The target is a cupin from Bacillota, with this sequence: MSLSNIDETKIVTLPDGLYKNVQGQVLISPANGSDENVLRLFHIAQGGFSANHEHDFPHYIYVLEGEGTIELNHEKFPIRAGSYAFVPNNAQHQLVNTATTGQTLKFLCMVPVEGHKGFPE

The starting binder is a nanobody, with this sequence: QVQLQESGGGLVQAGGSLRLSCAASAAIDSFFFVGWYRQAPGKERAAAAAAFASGSIYAADSVKGRFTISRDNAKNTVYLQMNSLKPEDTAVYYCAAVSLSSNSGYYWGQGTQVTVSS

In silico complex, binder last:
Amino acid sequence: MSLSNIDETKIVTLPDGLYKNVQGQVLISPANGSDENVLRLFHIAQGGFSANHEHDFPHYIYVLEGEGTIELNHEKFPIRAGSYAFVPNNAQHQLVNTATTGQTLKFLCMVPVEGHKGFPE
Amino acid sequence: QVQLQESGGGLVQAGGSLRLSCAASAAIDSFFFVGWYRQAPGKERAAAAAAFASGSIYAADSVKGRFTISRDNAKNTVYLQMNSLKPEDTAVYYCAAVSLSSNSGYYWGQGTQVTVSS
């Protein structure tokens, strides 16, 4: 069992290039005893974006704050606090912070453990 | 210190194919991604394709459907299969790898020249 707060959770900076202005926090992972799924929190600052990629595992997304777009298979959809999305296997996707006020786009992202490879625990 | 060694570049006619290899001195599935960047004359270096440890794939719109990235973990090698090559694909191709941290950064290879003649 694990109980903590994001104030105590390590921040990882995603590399500029494929990403821009993105930080992540691993909340629940195999390190907490979760061997099927990983829960992550991402922060995309103004002007930022996640990698535009595709893969053979899904994402489960819930937007906590901010505004932006999610691209799914070359179609763009607006997202804001309270938006949720299921990104199926092999769907091309990208999240973009479209705010002009400096507001961060903050969202939860759950993936199976296979989708978390390469992240620190 | 991680070392990345590219090979497979050369001169090829438009419509032709090349296969680039990137051999890493560390396990390639220990990186967040390993990929290929390219720098055309007078241009900034830009990502062409990347393979993530998770199995995720990035490919730039200009190379989608023509370039395929793959990995061989047993050989610590990442490949870029380039088909239907165009003169605008002419560039120095760099292997790049990233490990995530609070100060994530890139490891770069020396580059291999690809020249596509019309």

Residues are numbered sequentially along each chain, not by an antibody scheme. The site is mostly loops. The binder's F32 and F33 in CDR1, with V98, L100 and Y106 in CDR3, cover a largely hydrophobic patch that includes the target's L14, P15, L18, Y19 and F119. CDR2 shares that patch and extends to the target's H53, E54, H55, F57, G115 and K117.

All structures and outcomes here are computed predictions, not measurements.

## Y106N in CDR3

Does Y106N strengthen binding to the target? No, predicted binding gets far weaker. The binder's Y106 rests against target P15 and hydrogen-bonds to the backbone of target D16. Asparagine is probably too short to do both, but the variant cannot be placed reliably, so its contacts are unknown. The starting design stays.

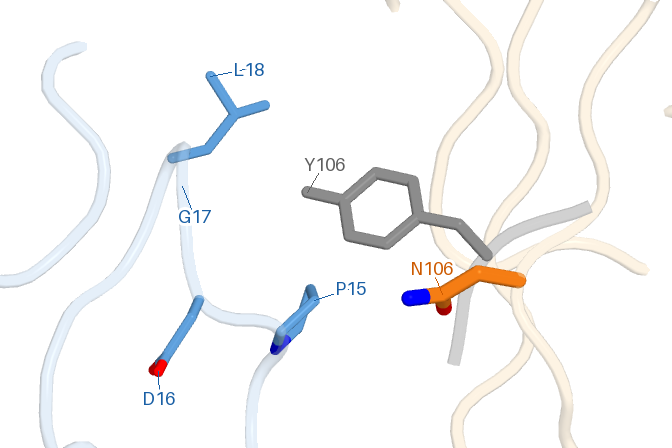
Y106N is laid onto the earlier design's pose, with the old side chain gray, the new one orange and target P15, D16, G17 and L18 blue. Here and below, any dashes link polar atoms that lie close in one sampled model; only those that persist from model to model count as bonds in the text.

## G55D in CDR2

Could you tell me whether G55D improves affinity? No, predicted affinity drops, and glycine stays. Either residue only grazes target H55. Elsewhere, the binder's F32 and F33 lose touch with target P15, and its S101 loses a backbone hydrogen bond to target T13. The cost may be indirect, as the local contacts do not explain it.

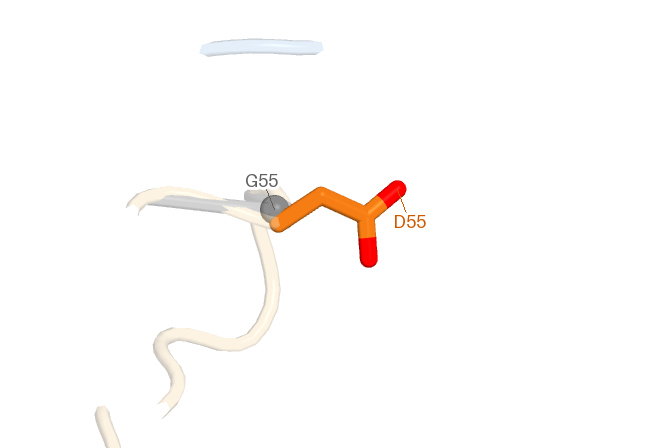
G55D is shown with no target residue near enough to draw.

## V98M in CDR3

Does V98M leave binding unchanged? No, modelled binding falls sharply, and valine stays. The binder's V98 sits against target P15, whereas the methionine variant has no dependable placement. A compact, branched side chain may fit beside the proline where a longer one cannot.

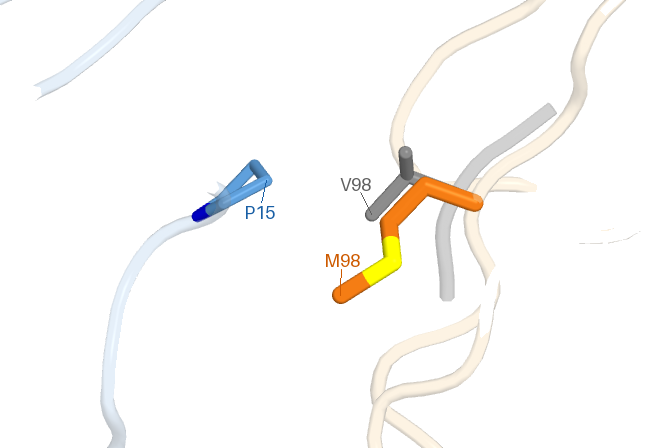
V98M is shown beside target P15.

## A53L in CDR2

Does A53L strengthen binding? No, binding is predicted to be much weaker, so the starting design stands. The binder's A53 touches target K117. Leucine might crowd this version of the loop, but without a trustworthy model of the complex that remains a guess.

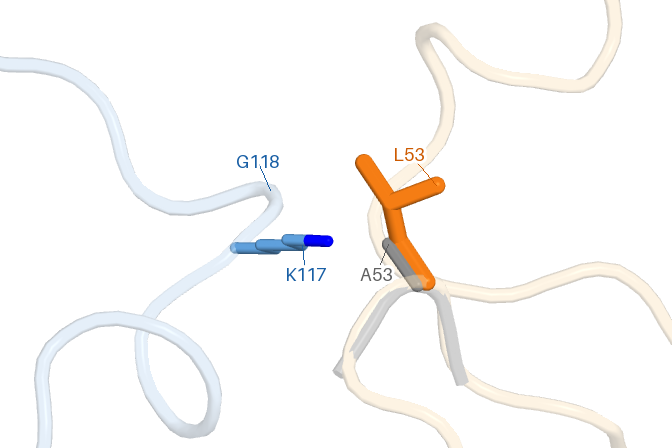
A53L is shown with target K117 and G118.

## S54N in CDR2

Would you say S54N improves affinity? Yes, predicted affinity improves, making this the best design so far. Like serine, asparagine lies against target F57 and G115, but it also reaches target K117 and hydrogen-bonds to the G115 backbone. Its longer reach and amide group plausibly suit that exposed backbone.

The binder's D29 also gains a salt bridge to target K117. These gains seem to outweigh the loss of the binder's F32 and F33 contacts with target P15, and of its S101 backbone bond to target T13.

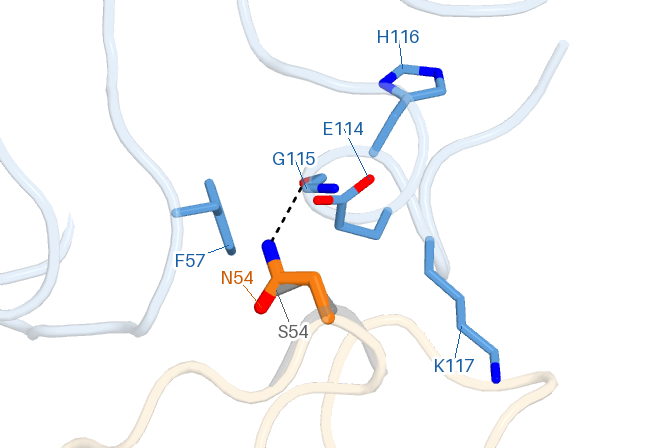
S54N is shown among target F57, E114, G115, H116 and K117.

## F52W in CDR2

Does F52W leave binding unchanged? No, computed binding goes up, and the swap is carried forward with S54N. Tryptophan keeps phenylalanine's contacts with target L18 and Y19, extends to target A51 and H53, and hydrogen-bonds to Y19. The larger ring system probably fills the space better while supplying a hydrogen-bond donor. The gain comes even though the binder's D29 loses its salt bridge and its Y106 loses the bond to target D16.

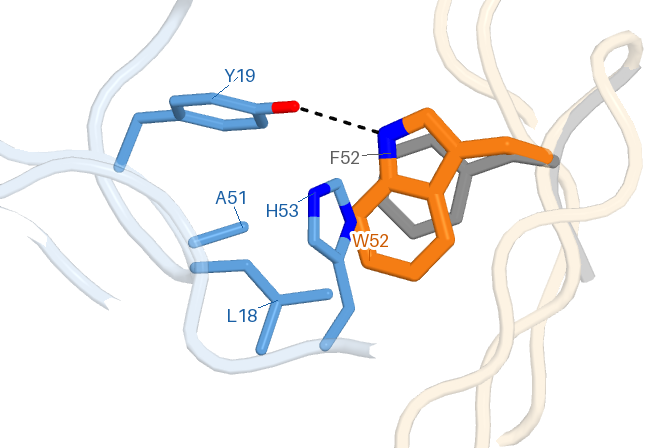
F52W is shown with target L18, Y19, A51 and H53.

## A53L between W52 and N54

Does A53L strengthen binding now that both its neighbours have changed? No, predicted binding stays about the same, and alanine is kept. Leucine touches target G118 as well as K117, to no clear benefit. The same swap is very damaging in the starting design's prediction, which suggests that tolerance for bulk depends on the surrounding loop.

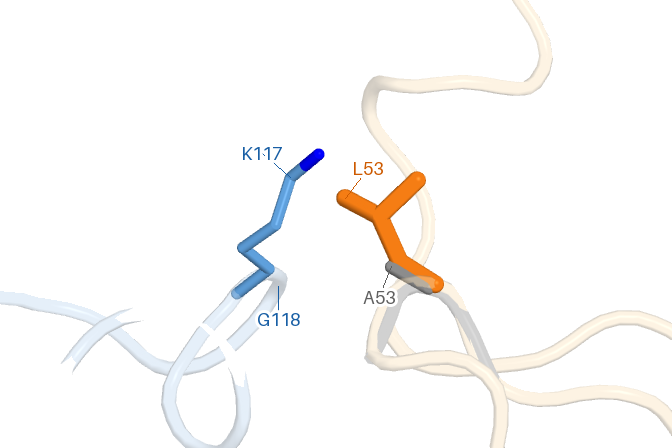
A53L is shown next to target K117 and G118.

## F31T in CDR1

Can you tell me whether F31T improves affinity? No, modelled affinity drops, so phenylalanine stays. Both residues merely brush target G118, and the binder's Y106 even regains its hydrogen bond to target D16. The contacts do not account for the decline.

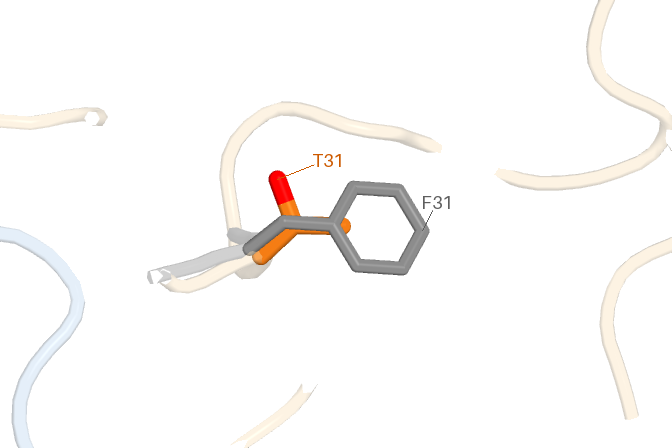
F31T is shown with no target residue within drawing range.

## I57H in CDR2

Does I57H leave binding unchanged? Yes, it is predicted to be about the same, and isoleucine is kept. Both residues form a backbone-to-backbone hydrogen bond with target E54, and histidine also leans against that residue. The backbone bond seems to matter more here than the side chain.

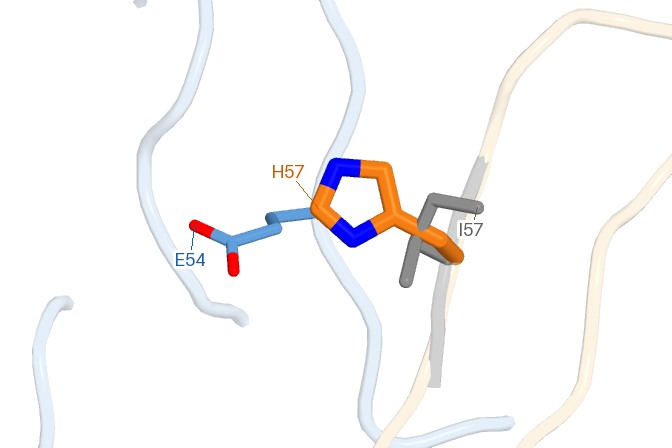
I57H is shown beside target E54.

## S56G in CDR2

Does S56G strengthen binding? Yes, it strengthens predicted binding and joins the best design so far. Serine presses against target H53 and H55, while glycine only skims target E54 and H55, so added contact cannot be the reason. Having no side chain may relieve crowding or let the loop bend more comfortably.

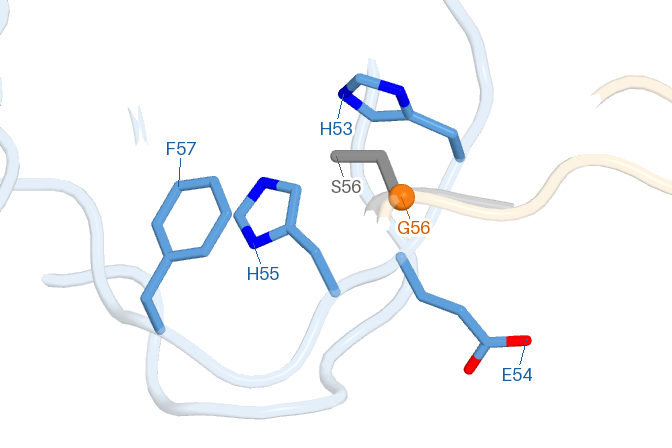
S56G is shown with target H53, E54, H55 and F57.

## W52H in CDR2

Could you say whether W52H improves affinity? No, predicted affinity drops steeply, and tryptophan stays. Histidine still hydrogen-bonds to target Y19 but gives up the packing against target L18, Y19, A51 and H53. The binder's F33 also parts from target Y19, and its framework residue A47 from target L18. The hydrogen bond alone apparently cannot replace a broad aromatic surface.

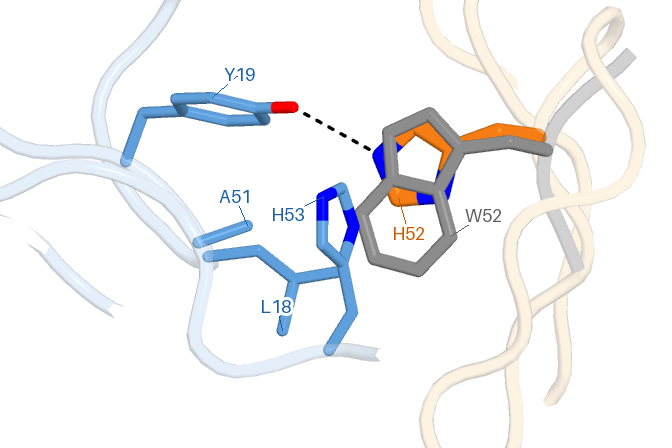
W52H is shown among target L18, Y19, A51 and H53.

## Y58H in CDR2

Does Y58H leave binding unchanged? Yes, computed binding is roughly level, and tyrosine is kept. The swap trades tyrosine's contact with target L18 for a hydrogen bond to the backbone of target N52. The polar gain may offset the hydrophobic loss.

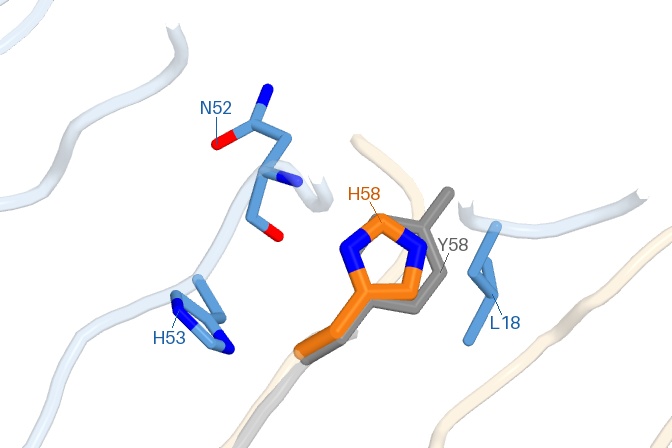
Y58H is shown with target L18, N52 and H53.

## F32N in CDR1

Does F32N strengthen binding? No, predicted binding gets weaker, and phenylalanine stays. The binder's F32 nestles against target L14, Y19 and F119, whereas asparagine hydrogen-bonds to target Y19 and the backbone of target G118.

Elsewhere, the binder's Y58 gains contact with target N52 and its Y106 bonds to target D16 again, while its L100 leaves target V12. The new polar contacts seem not to repay the lost hydrophobic burial.

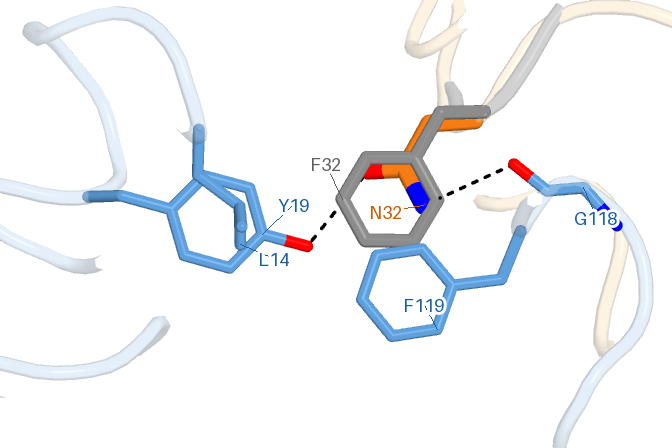
F32N is shown with target L14, Y19, G118 and F119.

## F32P in CDR1

Would you tell me whether F32P improves affinity? No, modelled affinity drops a long way, and the swap is discarded. Proline meets target G118 and F119 but misses target L14 and Y19, although the binder's W52 gains contact with target F119. Proline's small ring probably cannot span the patch, and it may also constrain the loop.

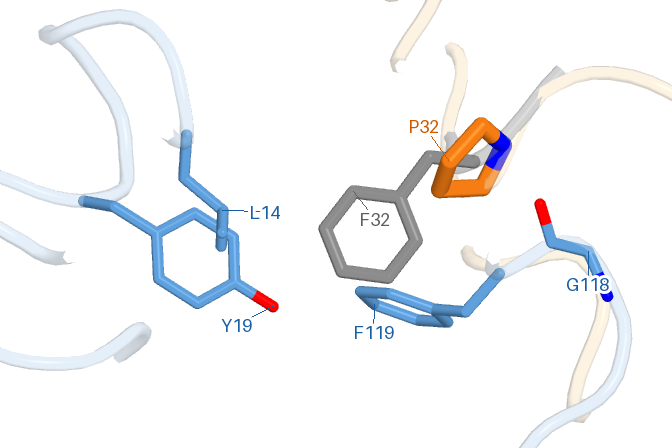
F32P is shown near target L14, Y19, G118 and F119.

## G56T in CDR2

Does G56T leave binding unchanged? No, predicted binding goes far down, and glycine stays. Threonine presses on target H53 and H55 where glycine makes little contact, and the binder's I57 loses its backbone bond to target E54. Glycine fares better than serine and far better than threonine, suggesting that bulk here hinders the close approach of the two backbones.

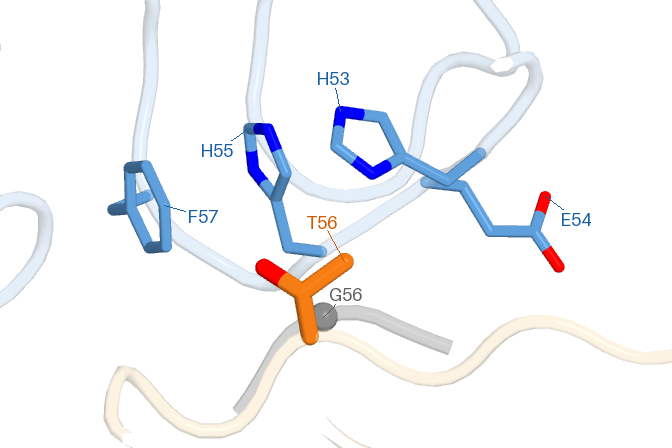
G56T is shown beside target H53, E54, H55 and F57.

## F32G in CDR1

Does F32G strengthen binding? No, computed binding gets far weaker, so phenylalanine remains. Glycine gives up the contacts with target L14, Y19 and F119 and scarcely reaches target G118. The binder's L100 loses target V12 and F119, and its A47 loses target L18.

New contacts from binder N54 to target K117 and binder L100 to target P15 do not compensate. The phenylalanine ring probably both covers the patch and supports neighbouring side chains.

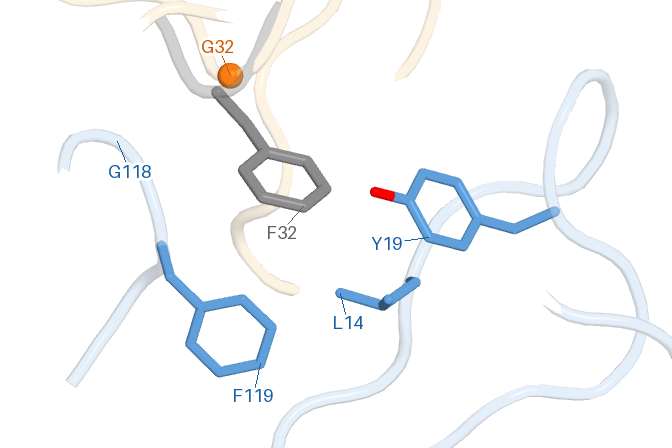
F32G is shown among target L14, Y19, G118 and F119.

## W52Q in CDR2

May I ask whether W52Q improves affinity? No, predicted affinity drops, and tryptophan stays. Glutamine hydrogen-bonds to target Y19 and H53 but lacks tryptophan's packing, and the binder's F33 and A47 lose target Y19 and L18, respectively. The bond to H53 may explain why glutamine costs less than histidine.

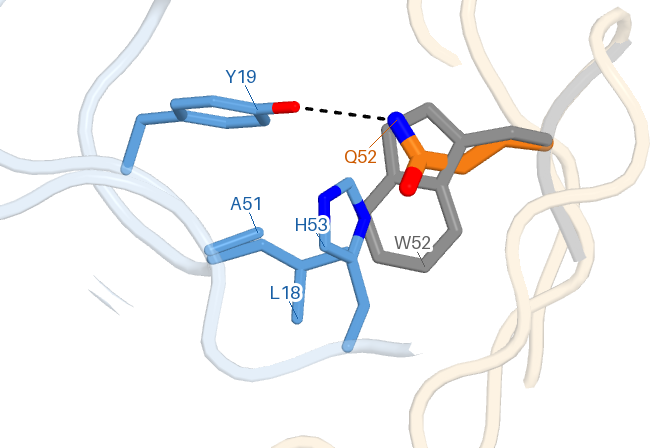
W52Q is shown with target L18, Y19, A51 and H53.

## What the target wants

The best design overall carries F52W, S54N and S56G, and has this sequence: QVQLQESGGGLVQAGGSLRLSCAASAAIDSFFFVGWYRQAPGKERAAAAAAWANGGIYAADSVKGRFTISRDNAKNTVYLQMNSLKPEDTAVYYCAAVSLSSNSGYYWGQGTQVTVSS

It is predicted to bind far better than the starting design, and its interface is modelled with confidence.

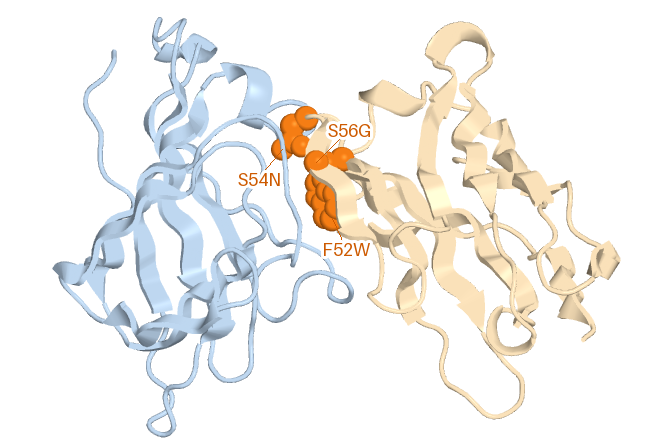
The whole final complex is shown with the target pale blue, the binder pale orange and the side chains changed by F52W, S54N and S56G as orange spheres.

The predictions favor large aromatic side chains over the hydrophobic patch: binder F32 against target L14, Y19 and F119, and binder W52 against target L18, Y19, A51 and H53. Smaller or more polar replacements fare worse at both positions, even when they form hydrogen bonds. At target P15 the predictions prefer the binder's compact V98 and aromatic Y106, though each is compared with only one alternative. The binder's F33 and L100 also cover the patch but are untested.

Along the binder's CDR2, the predictions favor asparagine at 54 to reach the backbone of target G115, glycine at 55 and 56, and an intact backbone bond from 57 to target E54. Binder positions 57 and 58 accept histidine without clear gain, and 53 accepts leucine only once W52 and N54 are present. The changes to avoid, by these predictions, are adding bulk at 56, lengthening the side chain at 98, and giving up the aromatic residues at 31, 32, 52 or 106.